Biochemist: Which surface of the target does this binder cover? The target is a DUF6881 domain-containing protein from Actinomycetes, possibly just one domain of it, and the binder is an 88-residue miniprotein.

The target sequence is: MTTRYYQRVRWLHDDPDDPVLLWAEVVDGWEVRKVDEFVDGHLVWADGEKESESTVLGTAPVPAPEEIAQKPQFLIKLVDRETFERVWQRALASGK

The starting binder is: MSIRVSTSFGYRTYRLRFRQRKGGRRMALEVIVRVDKKTGEITVEIPLYGYFVINDESDVEEVKEIIEKYQPDLAEEAVEEIRKRISQ

The predicted pose of the binder on its target:
């Protein structure tokens, strides 16, 4: 059985060199697409075959959403596919 | 492996990225080492996976255990680089 879900993680920190929103499509515990969103609004993306130059897929398996939710620096929300796809298309259009 | 060094918000920050290809997919382990410029406090963060205050070698071993769990092929290289940046 294949599990697939989409998440948005808000990463609480003060460093503009790190993303503030971590978007991911997760399949069977693996990140298969990601978008990192920075405080200045720029987006970077990766899908394992291609990426904007500053980003690749992270380590797998991804921690479960409930594990992420217990860490105080992260605020996680599961989002629907349509929401992720809009962010994905915006990332592709904006950064290459 | 690549490394990016920056200074902001009172920290010297080393962003270490260890790339590998697994099953045709390009992947990376990202490790962030921060040194507080005022106090000298050292932290290591692996986003989503762990956050560690480093006071001695036993703390570095905790970081190694987390990396070994998820990316065993990179653990030795990552820990070696972490030790190098801690000693600066």
């Amino acid at each position: 059985m294949t599990t697939r879900y989409y998440q948005r993680v808000r990463w609480l920190h003060d460093d503009p060199d790190d993303p503030v929103l971590l978007w991911a499509e997760v399949v069977d515990g693996w990140e298969v697409r990601k978008v990192d969103e920075f405080v200045d609004g720029h987006l970077v993306w990766a899908d394992g075959e291609k990426e904007s130059e500053s980003t690749v897929l992270g380590t797998a398996p991804v921690p479960a959403p409930e594990e992420i939710a217990q860490k105080p620096q992260f605020l996680i929300k599961l989002v629907d596919r349509e929401t992720f796809e809009r962010v994905w298309q915006r990332a592709l259009a904006s950064g290459k | 492996m690549s490394i990016r060094v920056s200074t902001s918000f009172g920290y010297r920050t080393y962003r270490l990225r260890f790339r590998q290809r697994k099953g045709g997919r390009r992947m990376a382990l990202e490790v962030i080492v921060r040194v507080d410029k005022k106090t000298g406090e050292i932290t290591v963060e692996i986003p989503l996976y762990g956050y560690f205050v480093i006071n001695d070698e036993s703390d570095v071993e905790e970081v190694k255990e987390i990396i070994e769990k998820y990316q065993p092929d990179l653990a030795e290289e990552a820990v070696e680089e972490i030790r190098k940046r801690i000693s600066q």

Structural biologist: The surface in question is mostly loops, with some strand and a little helix, and it mixes acidic, polar and hydrophobic side chains. All the structures and binding effects here come from computation, not experiment.

Biochemist: If you try R34→H/Y49→T in the binder, what do you anticipate for binding?

Structural biologist: A predicted decline. The mutations remove a long positive side chain from binder strand 3 and an aromatic ring from strand 5. Neither this variant nor the start can be placed reliably on the target, so contacts offer no explanation. The start remains our best so far, the incumbent.

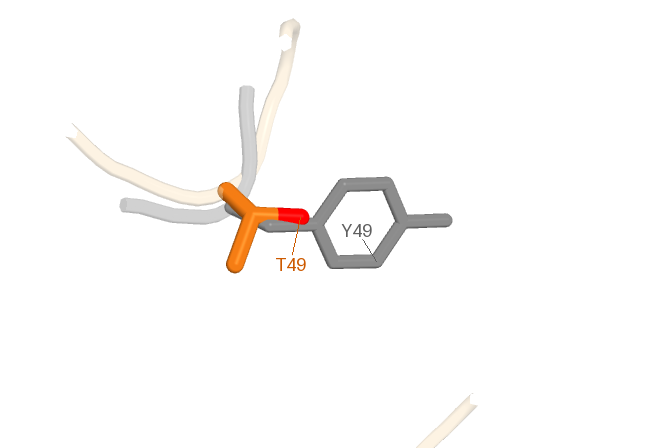
Close-up of Y49→T with the old binder laid onto the new pose, the old side chain gray and the new one orange; target residues, blue in close-ups, are too distant to appear. The close-ups each come from a single predicted structure, whose polar contacts are dashed; some don't hold up in repeat predictions, and the text doesn't count them.

Biochemist: Describe the change in predicted affinity from E62→L.

Structural biologist: It falls. A charged residue in binder helix 1 becomes hydrophobic, but the docking is uncertain before and after, so I can't tie the loss to the interface.

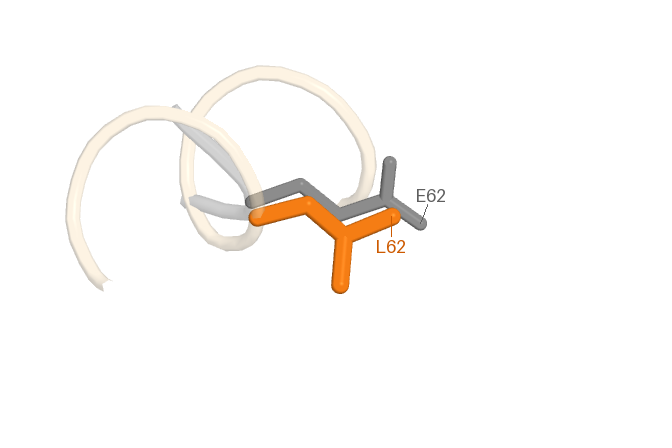
Close-up of E62→L, with no target residue near enough to draw.

Biochemist: Could E41→K/L48→G weaken the interaction with the target?

Structural biologist: Yes, it is predicted to. A charge reverses on binder strand 4, and a loop trades leucine for flexible glycine. With no trustworthy pose, the cause stays open.

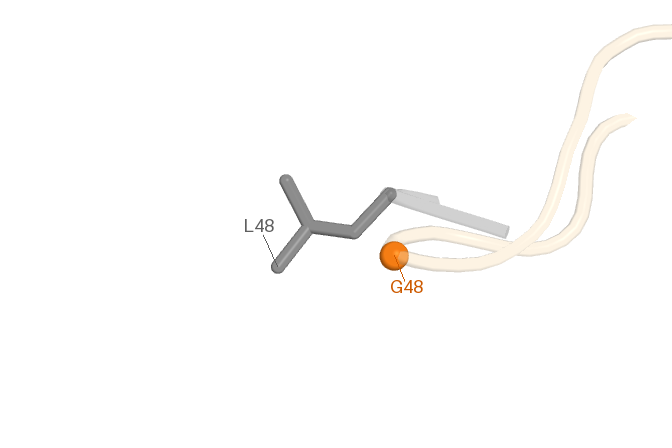
Close-up of L48→G, with the old binder laid onto the new pose and no target residue in range.

Biochemist: What do you expect from R17→N/A28→H?

Structural biologist: Poorer modelled binding. Binder strand 2 loses a positive charge and strand 3 gains bulk. The binder's placement is still too doubtful to blame any contact, and we keep the starting sequence.

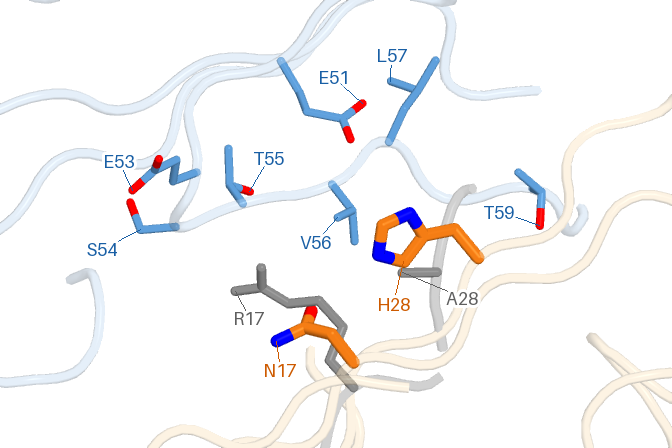
Close-up of R17→N/A28→H, with target residues including S54, T55, V56, L57 and T59.

Biochemist: How does predicted affinity respond to I66→H?

Structural biologist: It rises sharply, and this variant becomes the incumbent. The binder now takes a credible pose, yet its H66, in helix 1, makes no lasting contact with the target. Replacing isoleucine with a more polar ring may alter how the helix sits within the binder, but that is an inference; direct contacts don't explain the gain.

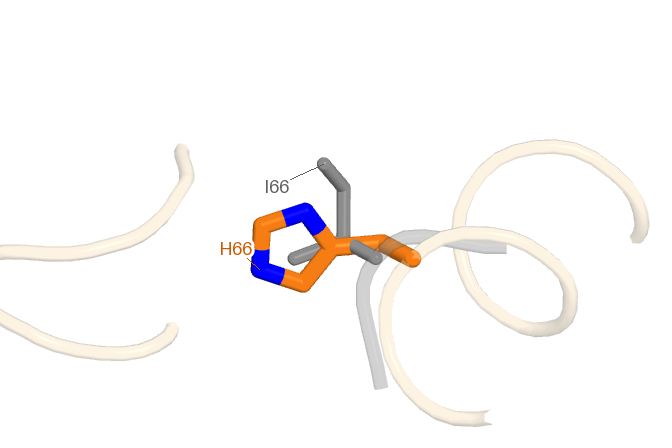
Close-up of I66→H, with no target residue close enough to show.

Biochemist: Could S8→R/L16→F weaken the interaction?

Structural biologist: Unlikely; the prediction is stronger binding, and both mutations carry forward. On binder strand 1, S8 only grazes target D15, whereas R8 forms salt bridges with target D15 and D17 and rests against P16. A long positive side chain plausibly suits that acidic loop. Binder position 16, on strand 2, has no stable target contact either way, though it could contribute through the fold. There are apparent costs too: binder F9 loses its packing against target D14, and binder E30 now lies near the like charge of target D18.

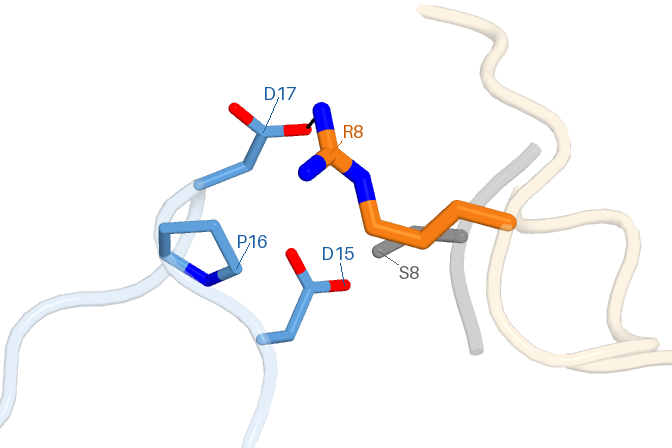
Close-up of S8→R with target D15, P16 and D17.

Biochemist: What outcome would you anticipate for F9→K/E30→Y?

Structural biologist: A predicted improvement, giving a new incumbent. In a binder loop, F9 only brushes target D14, and K9 finds no steady partner. On strand 3, Y30 lightly touches target D18, replacing the glutamate that sat near it. Binder R8 gains a salt bridge and a backbone hydrogen bond with target D14, and binder R17 settles against target S54. Both mutations make the binder's net charge more positive, which may suit this acidic patch, but I can't credit either alone.

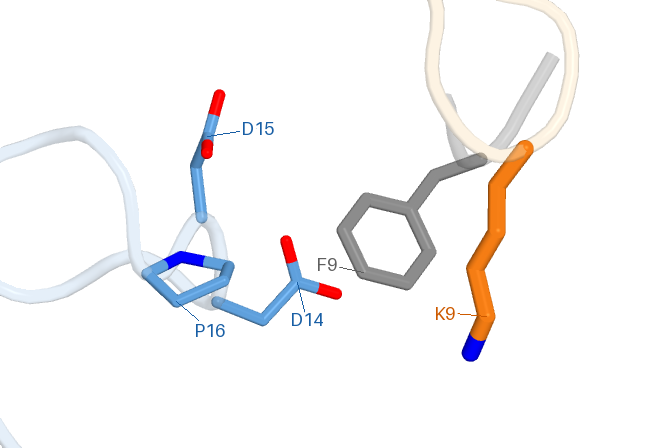
Close-up of F9→K with target D14, D15 and P16.

Biochemist: Describe what R8→K does to predicted affinity.

Structural biologist: It holds steady. Arginine bonds to the side chain and backbone of target D14 and lies against D15 and P16; lysine instead makes a salt bridge with target D17. The loop seems to offer alternative acidic partners of similar value. The incumbent keeps R8.

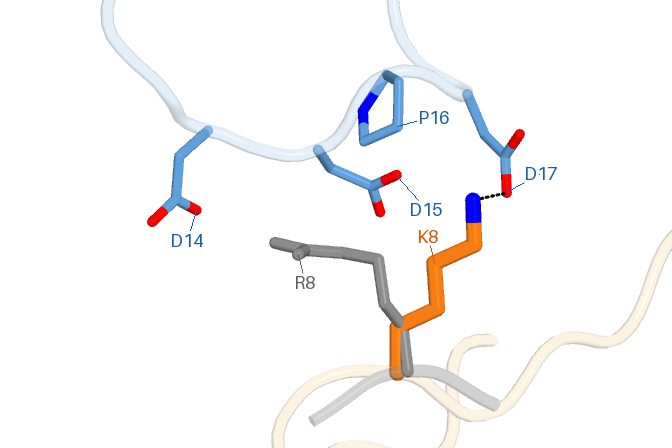
Close-up of R8→K with target D14, D15, P16 and D17.

Biochemist: Might T13→M/Q71→D weaken binding?

Structural biologist: Yes, that is the expectation, despite some new contacts. On binder strand 2, M13 packs against target D15, which threonine hardly reaches. In a binder loop, D71 hydrogen-bonds to target T59 where glutamine packs against it. Binder Y30 also gains a hydrogen bond to target D18, while binder R8 leaves target D14 and P16 for D17. Putting a greasy side chain beside an aspartate, or another negative charge near an acidic target, may be costly, but the contacts don't settle it.

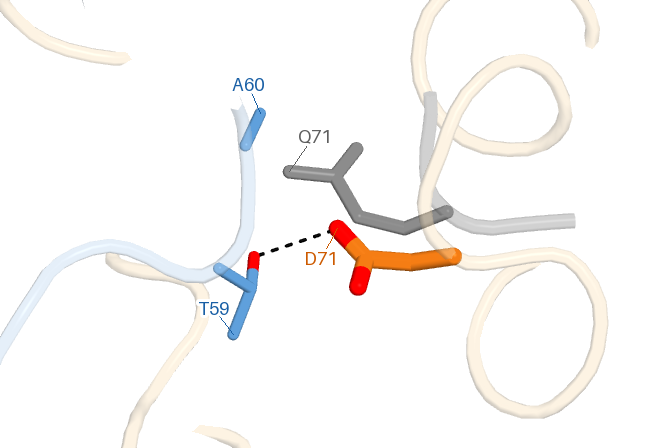
Close-up of Q71→D with target T59 and A60.

Biochemist: If you try R25→K/M27→K, what should happen?

Structural biologist: Essentially no change in modelled binding. Both sit on binder strand 3. R25 only skims the target, while K25 packs against target G48 and forms a salt bridge with E49. K27 keeps methionine's contacts with target L57, G58 and T59 but loses W30. Binder Y49 also adds a hydrogen bond to the backbone of target P61. Gains and losses may cancel, and the incumbent stands.

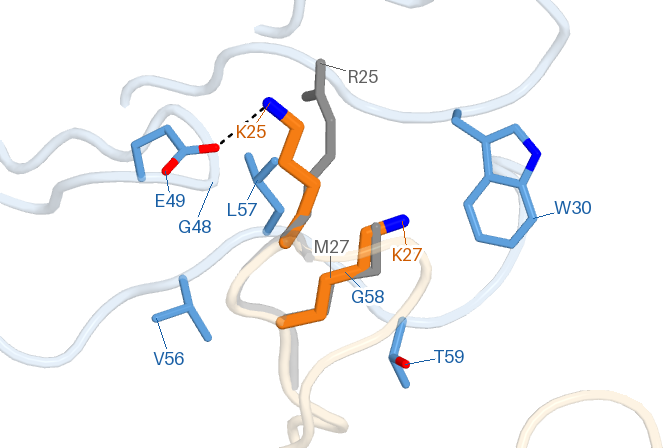
Close-up of R25→K/M27→K, with target residues including W30, G48, E49, L57 and T59.

Biochemist: How does predicted affinity change with L48→F/Y49→L?

Structural biologist: It falls steeply. Binder L48, in a loop, nestles among hydrophobic target residues V9, L22, I68 and F74; phenylalanine keeps those and adds P63. Binder Y49, on strand 5, lies along target A60, P61, V62 and P63 and hydrogen-bonds to the A60 backbone. Leucine there retains only P63. Other contacts go too, including the hydrogen bond from binder E45 to target Q73. I suspect the missing tyrosine, since aromatic rings pack well against prolines and leucine has no hydroxyl, but the pair doesn't isolate it.

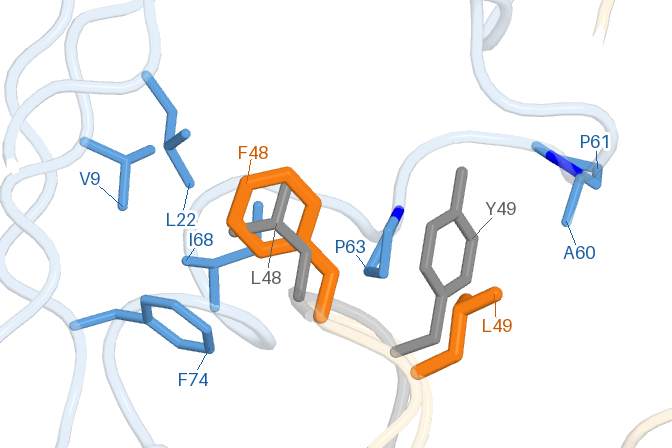
Close-up of L48→F/Y49→L with target V9, L22, A60, P61, P63, I68 and F74.

Biochemist: Could A28→I/Y49→L weaken the interaction?

Structural biologist: Yes, the predicted loss is large. Binder L49 touches target A60 and P63 but lacks tyrosine's hydrogen bond and broader packing. On binder strand 3, A28 sits against target V56 and pairs backbone to backbone with L57 and T59. Isoleucine keeps the rest but loses the T59 bond, perhaps because its branched side chain crowds the pairing. Binder R17 and Q20 also lose hydrogen bonds to target S54 and T59, respectively. Either mutation could contribute.

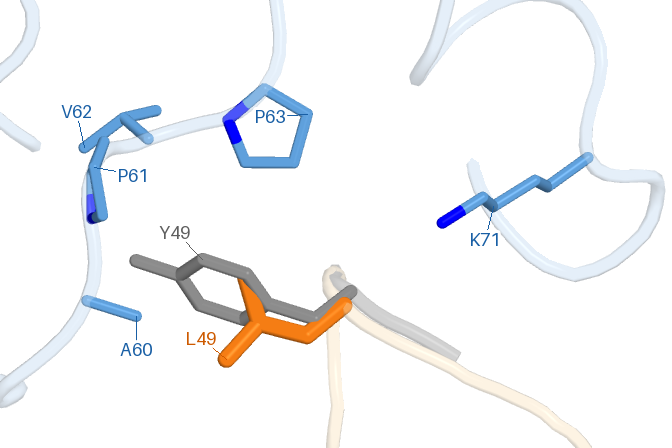
Close-up of Y49→L with target A60, P61, V62, P63 and K71.

Biochemist: What do you anticipate from R4→G/R8→H?

Structural biologist: About the same computed binding, so neither is adopted. Position 4 on binder strand 1 has no persistent target contact in either form. H8 loses the salt bridge to target D14 but preserves the hydrogen bond to its backbone and the packing against D15 and P16. Histidine is usually mostly neutral, which suggests that reaching this loop with a polar group can serve without a full positive charge.

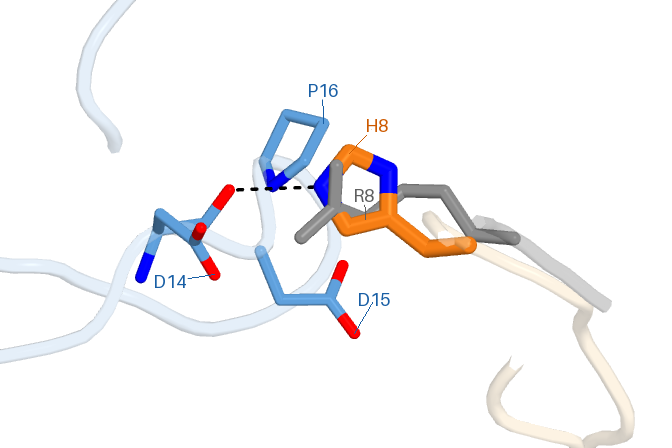
Close-up of R8→H with target D14, D15 and P16.

Biochemist: Describe the effect of Q20→N/Y49→S on predicted affinity.

Structural biologist: It drops. On binder strand 2, Q20 hydrogen-bonds to and packs against target T59, which the shorter asparagine scarcely reaches. Binder S49 makes a backbone hydrogen bond with target K71 but gives up tyrosine's whole hold on A60 through P63. Binder R19 and K22 also lose their bonds to the target backbone. Both replacements look too short to maintain the original contacts, though their effects can't be separated.

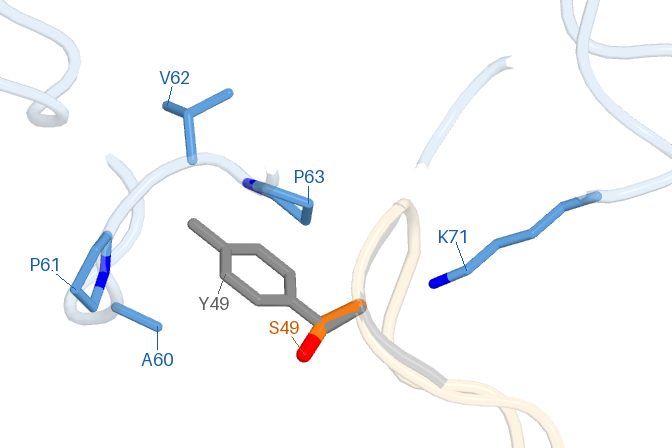
Close-up of Y49→S with target A60, P61, V62, P63 and K71.

Biochemist: Might R25→Y/E45→L weaken binding?

Structural biologist: Yes, and by a wide margin in the prediction. Binder Y25 packs against target G48 and E49, where arginine makes only glancing contact with the surface, but a positive charge disappears. On binder strand 4, L45 still meets target W11 but cannot make glutamate's hydrogen bond to Q73. Farther off, binder R8 switches from target D14 to D17. The lost Q73 bond or the lost charge near target E49 could each matter.

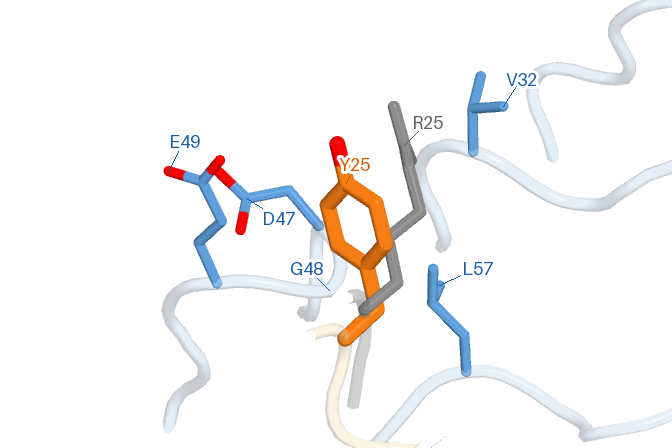
Close-up of R25→Y with target V32, D47, G48, E49 and L57.

Biochemist: What would you expect from L48→I?

Structural biologist: Essentially unchanged predicted binding, so leucine stays. Isoleucine keeps target F74 and picks up P63, while losing V9, L22 and I68. Binder Y49 also slips off target V62, and binder R8 loses its salt bridge to target D14. This hydrophobic patch apparently accepts more than one side-chain shape.

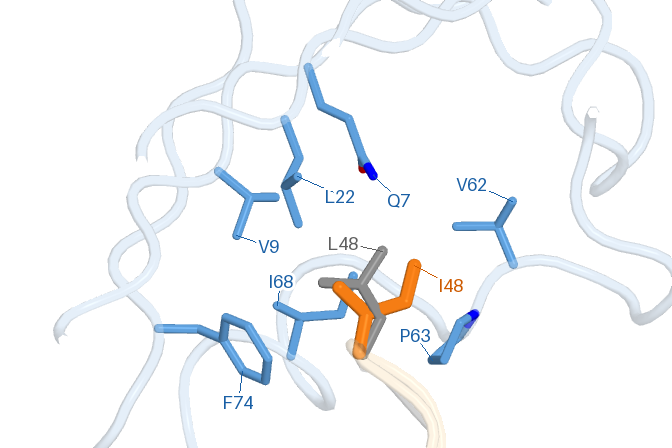
Close-up of L48→I, with target residues including V9, L22, P63, I68 and F74.

Biochemist: How does predicted affinity respond to N55→L?

Structural biologist: It stays level, and the incumbent is retained. This binder loop position makes no sustained target contact as either asparagine or leucine, which probably explains the indifference.

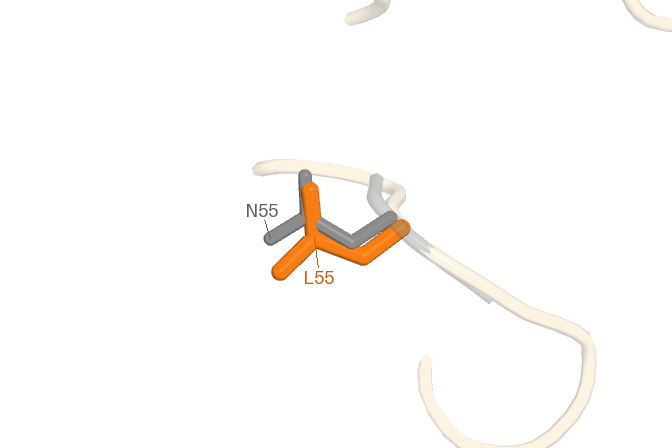
Close-up of N55→L, with no target residue near enough to appear.

Biochemist: Which design comes out best overall?

Structural biologist: The one carrying S8→R/F9→K/L16→F/E30→Y/I66→H. It is predicted to bind far better than the start, with a confidently modelled interface.

Its sequence is: MSIRVSTRKGYRTYRFRFRQRKGGRRMALYVIVRVDKKTGEITVEIPLYGYFVINDESDVEEVKEHIEKYQPDLAEEAVEEIRKRISQ

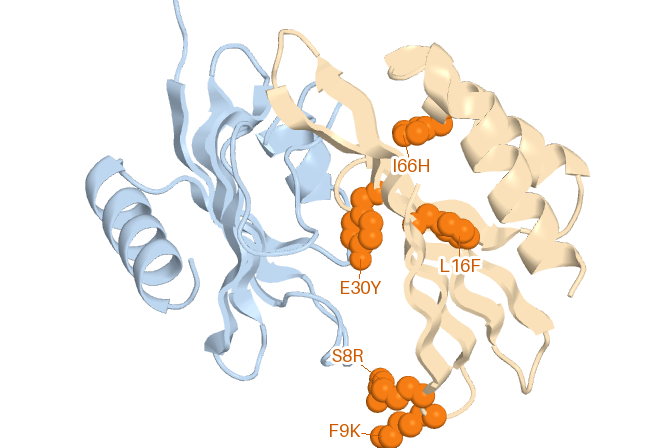
The whole final complex, with the target pale blue, the binder pale orange and side chains that differ from the start as orange spheres.

Biochemist: So what does this target want from a binder?

Structural biologist: The predictions favor positive or hydrogen-bonding side chains facing the target's acidic loop, D14 to D18. Binder R8, R15 and R34 form salt bridges there, and position 8 also tolerates lysine or, alongside R4→G, histidine. Along target S54 to T59, they favor a small alanine at binder position 28 for backbone pairing, supported by M27 packing and hydrogen bonds from the long side chains of R17, R19, Q20 and K22.

For the hydrophobic surface, they favor leucine or isoleucine at binder position 48 against target F74, and tyrosine at 49 along target A60 to P63. Binder I32, E45 and P47 gather around target W11, with the glutamate also bonding to target Q73. Histidine at binder position 66 is strongly favored over isoleucine, apparently for an indirect reason.

What they discourage comes from paired mutations and is less certain: avoid a binder acid next to target D18, extra bulk at binder position 28, a shorter side chain at 20, a nonpolar one at 45 and, most consistently, the loss of the binder's Y49.